Biochemist: The target is a bacterial cupin type-2 domain-containing protein: MNTKRLTVGKAETHKKGWGEELWIINNDKYCGKLLKFNKGASFSDHYHINKDEAWYVLEGTLELRYYDLANADRLTKVLKKGDVVHIPSSTPHQLVALEASTVIEVSTPHEESDSYRIGKGDSQKK

The starting minibinder is: MPYRIHGFQATDEGPRRVLLYVAENRREAERLQKEYLRELRRRGSSWLVLIQPDPDAVPGEPTDAEEARRELGGFAVEIVRRRR

Every structure and outcome here is a computed prediction, with no assay behind it.

The first candidate carries F8Y, Q33Y and L50F. What do the original residues touch?

Structural biologist: Phe8, on the binder's first strand, rests against target Asn71 and Ala72. Gln33, on its first helix, hydrogen-bonds to the target's Ser90 backbone, and Leu50, on its third strand, meets target Pro92. The candidate underperforms in silico and cannot be placed reliably. The added bulk may crowd the interface.

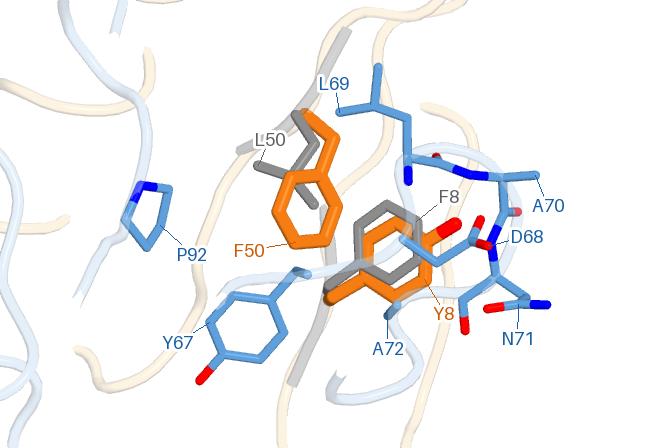
L50F and F8Y overlaid on the earlier pose near target Ala72 and Pro92, with old side chains gray, new ones orange and target residues blue. Throughout, dashed lines are the polar contacts of just the one model drawn; only those that persist from model to model count as bonds in the text.

Biochemist: What about R41A, on the first helix?

Structural biologist: Arg41 lies against target Tyr47 and Tyr116. The mutation is computed to be highly favorable and becomes the baseline. Alanine keeps only Tyr116, so in this pose the long, charged side chain may cost more than it contributes.

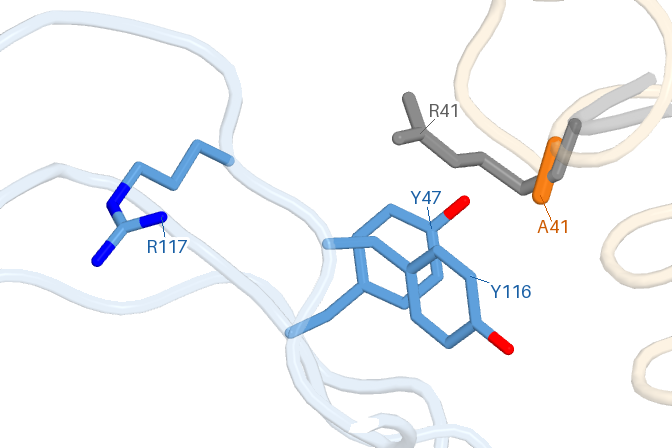
R41A beside target Tyr47, Tyr116 and Arg117.

Biochemist: And Q33K, L37R, Q52D and E78Y?

Structural biologist: Gln33 touches target Ser90, Leu37 on the same helix covers target Tyr47, Ile49 and Ser90, and third-strand Gln52 meets target Ala70. Glu78, on the third helix, has no lasting contact. This set underperforms badly in silico, with no dependable placement. Putting charges against largely nonpolar surface is a plausible cause.

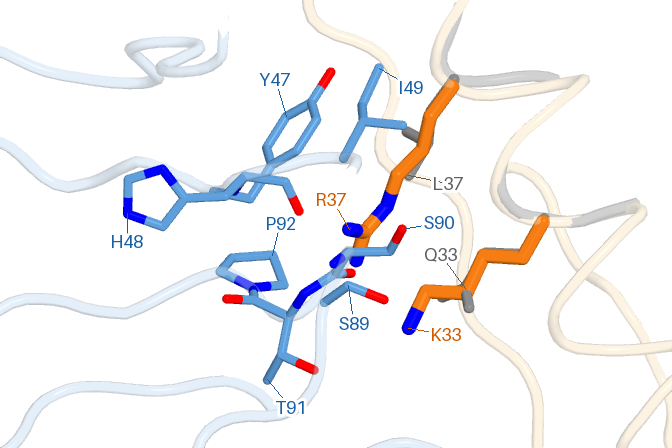
L37R and Q33K overlaid on the earlier pose near target Tyr47, Ile49 and Ser90.

Biochemist: What does E30Q do alone?

Structural biologist: Glu30, on the first helix, makes no persistent target contact. The computed outcome is essentially unchanged, and the baseline stays. Glutamine finds no partner either.

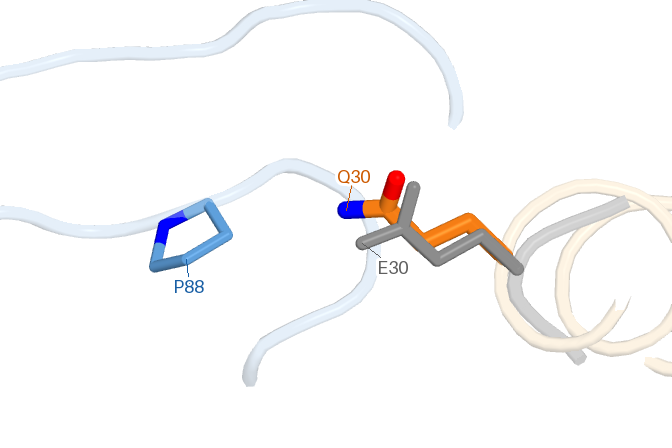
E30Q near target Pro88.

Biochemist: How do F8Y, R38Y and L50W fare?

Structural biologist: Phe8 now spans target Ala70, Asn71 and Ala72, first-helix Arg38 touches target Ile49, and Leu50 meets target Leu69 and Ala72. The combination is computed to be strongly unfavorable. Tyr8 keeps only Ala72, although Tyr38 adds a hydrogen bond to target Asn50 and Trp50 reaches target Tyr67 and Leu69. The larger rings may disturb the strands' fit.

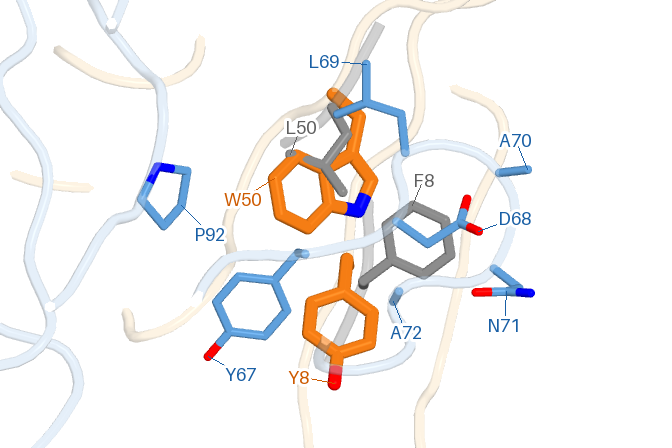
L50W and F8Y beside target Tyr67, Leu69 and Ala72.

Biochemist: Suppose the mutations are A10V, P15A and Q52F?

Structural biologist: First-strand Ala10 has no regular partner, second-strand Pro15 touches target Ala72, and Gln52 touches target Ala70. This candidate outperforms in silico, and all three mutations enter the baseline. Val10 and Ala15 only graze the target, while Phe52 covers target Leu69 as well as Ala70. That nonpolar burial could explain the gain, though no mutation is isolated.

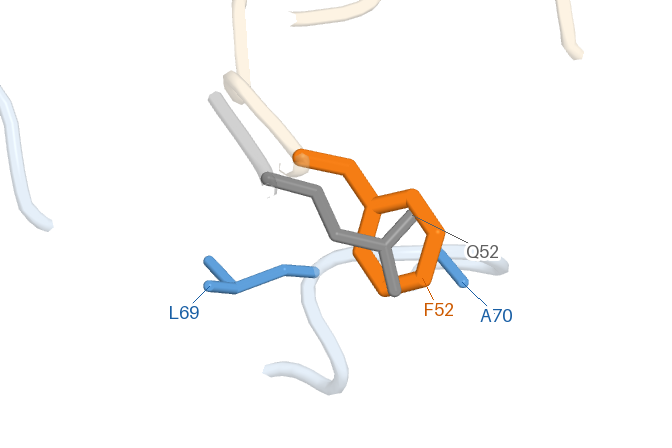
Q52F beside target Leu69 and Ala70.

Biochemist: What happens with F8L, L50N and I51V?

Structural biologist: Phe8 lies along target Ala70 to Ala72, Leu50 meets target Leu69 and Pro92, and neighboring Ile51 brushes Leu69. The result is computed to be very unfavorable. The binder shifts, Leu8 and Asn50 touch only Leu69, and Val51 and Phe52 lose contact. Smaller or more polar side chains probably cover this patch poorly.

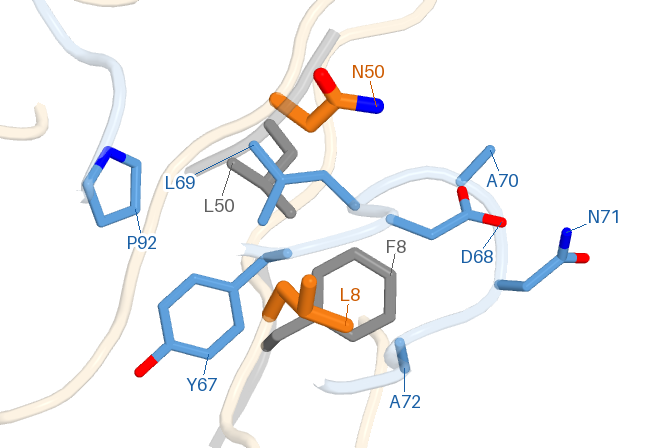
F8L and L50N near target Leu69, Ala72 and Pro92.

Biochemist: Next come E30Q, A41R, L48D and V49A.

Structural biologist: Glu30 is unengaged and Ala41 touches target Tyr116. On the third strand, Leu48 contacts target Tyr67, Pro92 and Ile118, while Val49 skims target Ser90. Together the mutations outperform in silico and form the new baseline.

The pose shifts. Gln30 hydrogen-bonds to the target's Ile49 backbone and Asn50, Asp48 bonds to target Tyr47, Arg41 retains Tyr116, and Ala49 remains peripheral. Binder His6 gains a bond to the target's Leu69 backbone, and Phe8 reaches Tyr67. Since E30Q alone is neutral and removing Arg41 helps earlier, the benefit probably depends on the new arrangement.

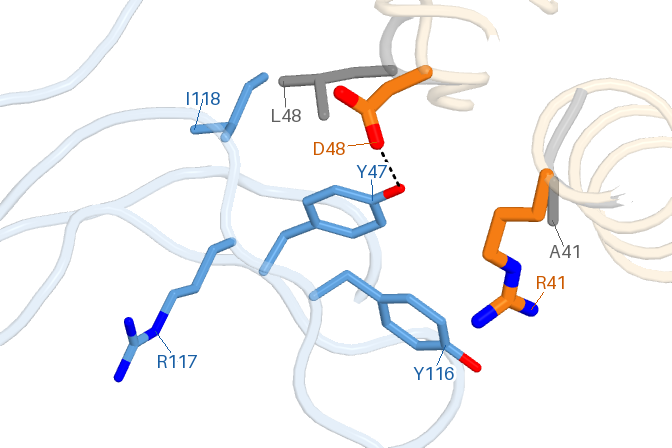
L48D and A41R near target Tyr47, Tyr116 and Ile118, with the old binder overlaid on the new pose.

Biochemist: From there, what of F8L, Q33N, L37H and L50A?

Structural biologist: Phe8 now nestles among target Tyr67, Leu69, Ala72 and Ile118. Gln33 bonds to target Ser90, Leu37 touches target Ile49, and Leu50 lies against target Tyr47 and Pro92. In silico, the candidate underperforms severely. No reliable pose emerges, perhaps because so much nonpolar contact is removed.

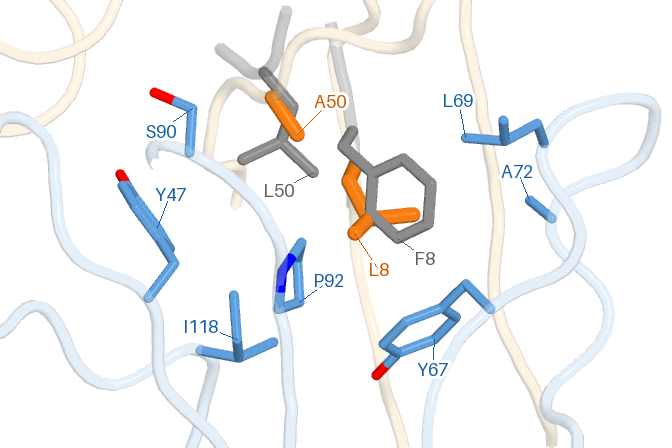
F8L and L50A near target Tyr47, Tyr67, Leu69 and Pro92.

Biochemist: And D48M by itself?

Structural biologist: Asp48 leans on target Tyr47 and hydrogen-bonds to it. The mutation is computed to be about neutral, so aspartate stays. Methionine contacts Tyr47 and target Ile118, which Phe8 relinquishes. The hydrogen bond appears replaceable by packing.

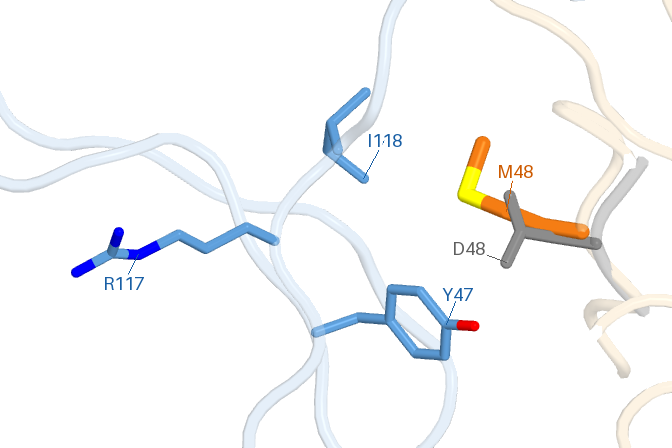
D48M beside target Tyr47 and Ile118.

Biochemist: How about F8I, Q33L, R41D and F52Y?

Structural biologist: Phe8 occupies its nonpolar patch, Gln33 bonds to target Ser90, Arg41 touches target Tyr116, and Phe52 covers target Leu69 and Ala70. These are computed to be markedly unfavorable. The binder docks differently, with Ile8 at Ser90, Leu33 at target Ala70 and Asn71, Tyr52 at target Tyr47 and Ile118, and Asp41 unengaged. Changing several anchors probably undoes the baseline arrangement.

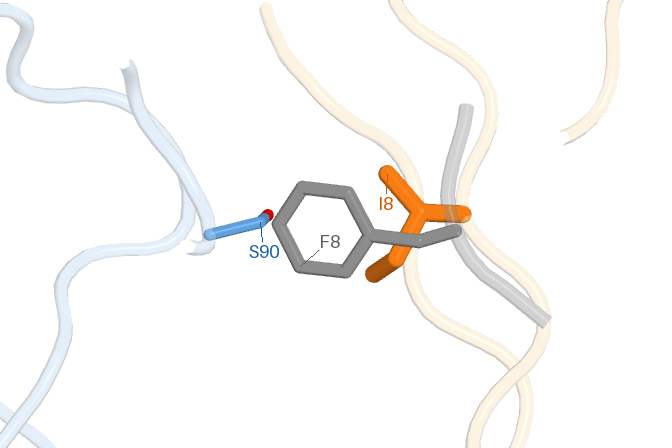
F8I near target Ser90, with the old binder overlaid on the new pose.

Biochemist: What about F8S, R26N, R41Y and A49V?

Structural biologist: Phe8 and Arg41 start as just described, first-helix Arg26 bonds to target Ser89, and Ala49 grazes target Tyr47 and Ser90. This candidate underperforms by a wide margin in silico. It adopts another pose, where Asn26 bonds to Tyr47 but Ser8 and Tyr41 have no steady partners. Serine is probably too small and polar to replace the ring.

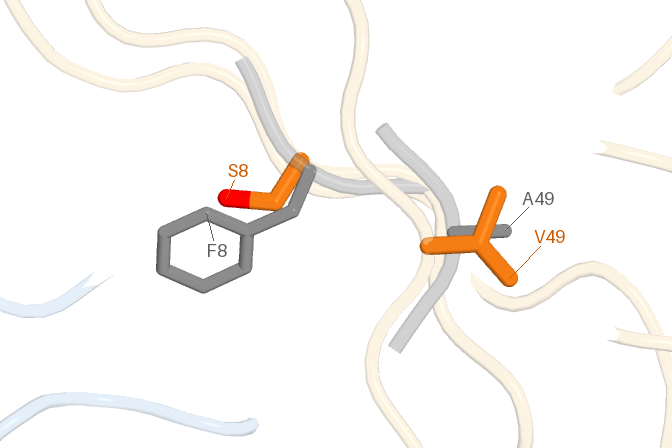
F8S and A49V, with the old binder overlaid on the new pose and no target residue close enough to draw.

Biochemist: Does R17S matter?

Structural biologist: Second-strand Arg17 bonds to the target's Ala70 backbone and lies along Ala70 to Ala72. It makes little difference in silico, and arginine stays. Serine bonds to the backbone at target Leu69 and Ala70, while binder His6 loses its Leu69 bond. Hydrogen bonding seems more relevant here than charge.

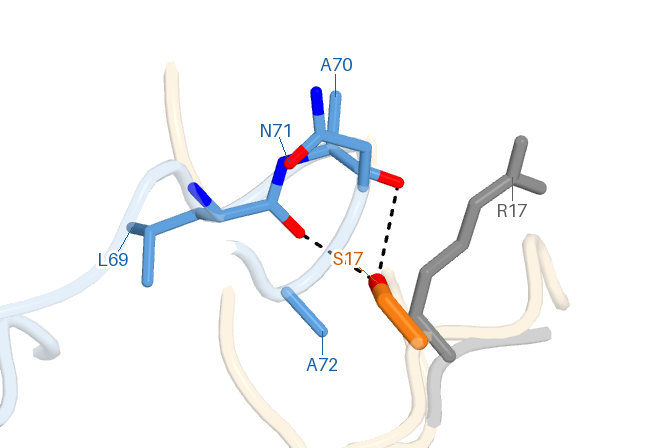
R17S beside target Leu69 through Ala72.

Biochemist: And A15V, L50I, I51A and F52M?

Structural biologist: Ala15 touches target Tyr67 and Ala72, Leu50 meets target Tyr47 and Pro92, Ile51's backbone bonds to target Ser90, and Phe52 covers target Leu69 and Ala70. The set is computed to be unfavorable. Val15 adds target Arg74, Ile50 adds Leu69, and Ala51 keeps the bond. However, Met52 misses Ala70, His6 loses its contacts and Phe8 leaves Ala72, which may outweigh those gains.

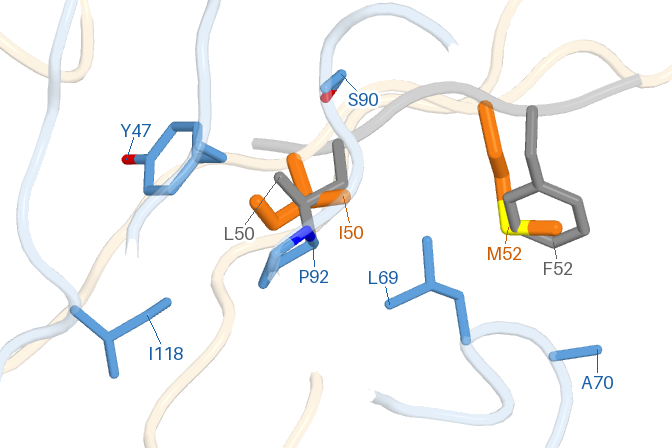
L50I and F52M near target Tyr47, Leu69, Ala70 and Pro92.

Biochemist: What comes of V10W, R41A and D48L?

Structural biologist: Val10 touches target Ile118, Arg41 target Tyr116, and Asp48 target Tyr47. They underperform heavily in silico, leaving the pose uncertain. Tryptophan may be too large, given that Ala41 and a nonpolar residue 48 are tolerated in other designs.

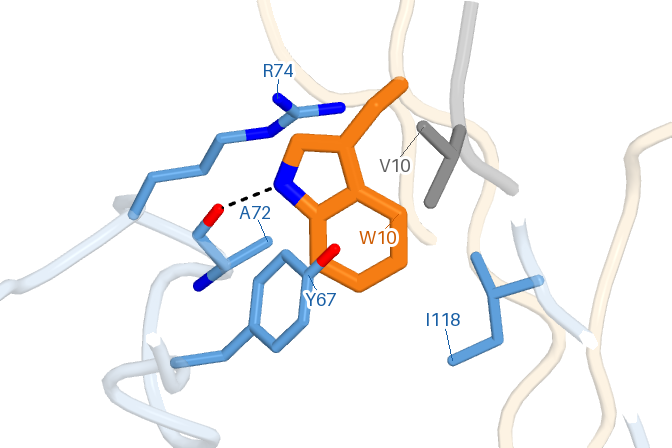
V10W near target Tyr67, Ala72, Arg74 and Ile118.

Biochemist: How do R26M, L37M and L50Y compare?

Structural biologist: Arg26 bonds to target Ser89, Leu37 meets target Ile49, and Leu50 meets target Tyr47 and Pro92. The trio is computed to be highly unfavorable, without a trustworthy pose. Methionine cannot supply Arg26's bond, and tyrosine may crowd position 50.

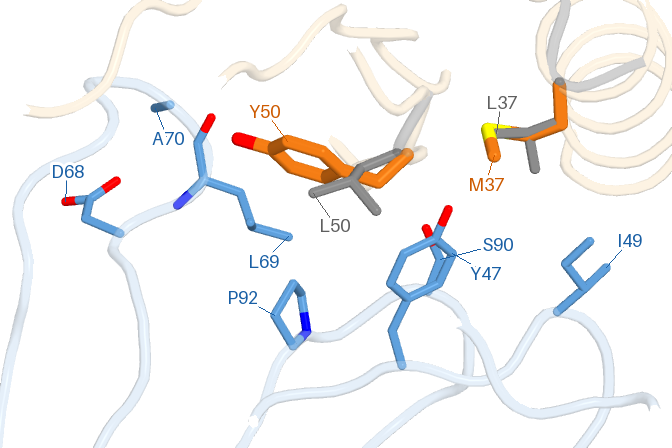
L50Y and L37M overlaid on the earlier pose near target Tyr47, Ile49 and Pro92.

Biochemist: What about V10A, A15P, Q30E and F52Q, all starting residues?

Structural biologist: Val10 touches target Ile118, Ala15 target Tyr67 and Ala72, and Phe52 target Leu69 and Ala70. Gln30 bonds to target Ile49 and Asn50. The reversion greatly underperforms in silico. Ala10 gains backbone bonds to target Gly119 and Gly121, and Pro15 adds target Asp73, but Glu30 loses its bonds and Gln52 loses Ala70. Those losses suggest that Gln30 and Phe52 help sustain this pose.

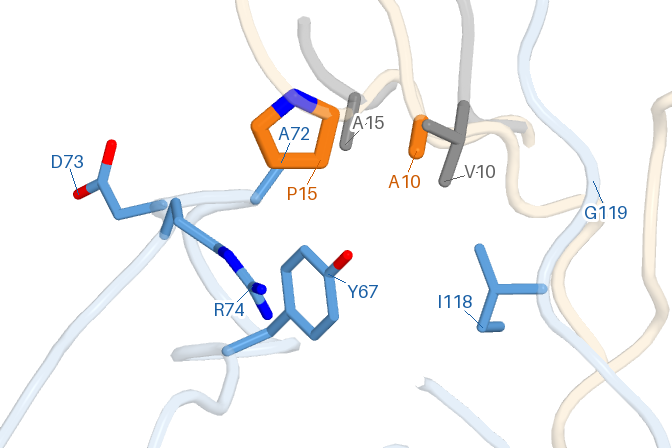
V10A and A15P near target Tyr67, Ala72, Ile118 and Gly119.

Biochemist: And F8V, A15Q and K34Y?

Structural biologist: Phe8 and Ala15 share target Tyr67 and Ala72, while first-helix Lys34 rests on target Ile49. The mutations are computed to be strongly unfavorable, and no convincing placement results. Valine may leave Phe8's patch underfilled.

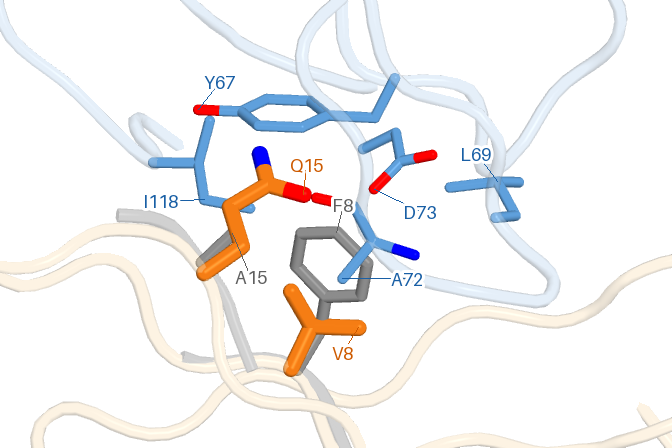
F8V and A15Q overlaid on the earlier pose near target Tyr67, Leu69, Ala72 and Ile118.

Biochemist: Which design is best overall?

Structural biologist: The baseline carrying A10V, P15A, E30Q, L48D, V49A and Q52F, with Arg41 restored. It far outperforms the start in silico, and its interface is predicted with confidence: MPYRIHGFQVTDEGARRVLLYVAENRREAQRLQKEYLRELRRRGSSWDALIFPDPDAVPGEPTDAEEARRELGGFAVEIVRRRR

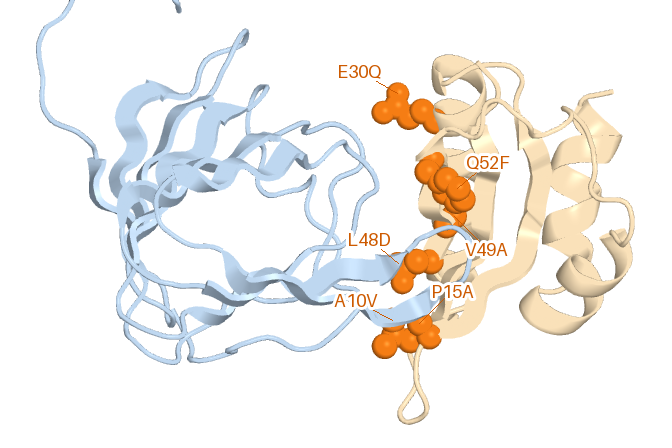
The final complex, with the target pale blue, the binder pale orange and side chains differing from the start as orange spheres.

Biochemist: What does this target want from a binder?

Structural biologist: The predictions favor nonpolar coverage from the binder's strands: Phe8 against target Tyr67, Leu69, Ala72 and Ile118, Leu50 against target Tyr47 and Pro92, and Phe52 over target Leu69 and Ala70, with compact residues at binder positions 10 and 15.

On the helix, they favor Leu37 against target Ile49, with Arg26, Gln30 and Gln33 hydrogen-bonding to target Ser89, Asn50 and Ser90, respectively. Binder position 17 accepts arginine or serine, 48 accepts aspartate or methionine, and the preference at 41 seems to depend on the pose.

They argue against shrinking Phe8, adding its hydroxyl, or making Leu50 aromatic, tiny or polar. Every candidate altering either residue underperforms in silico, although each carries other mutations too, so the individual blame remains an inference.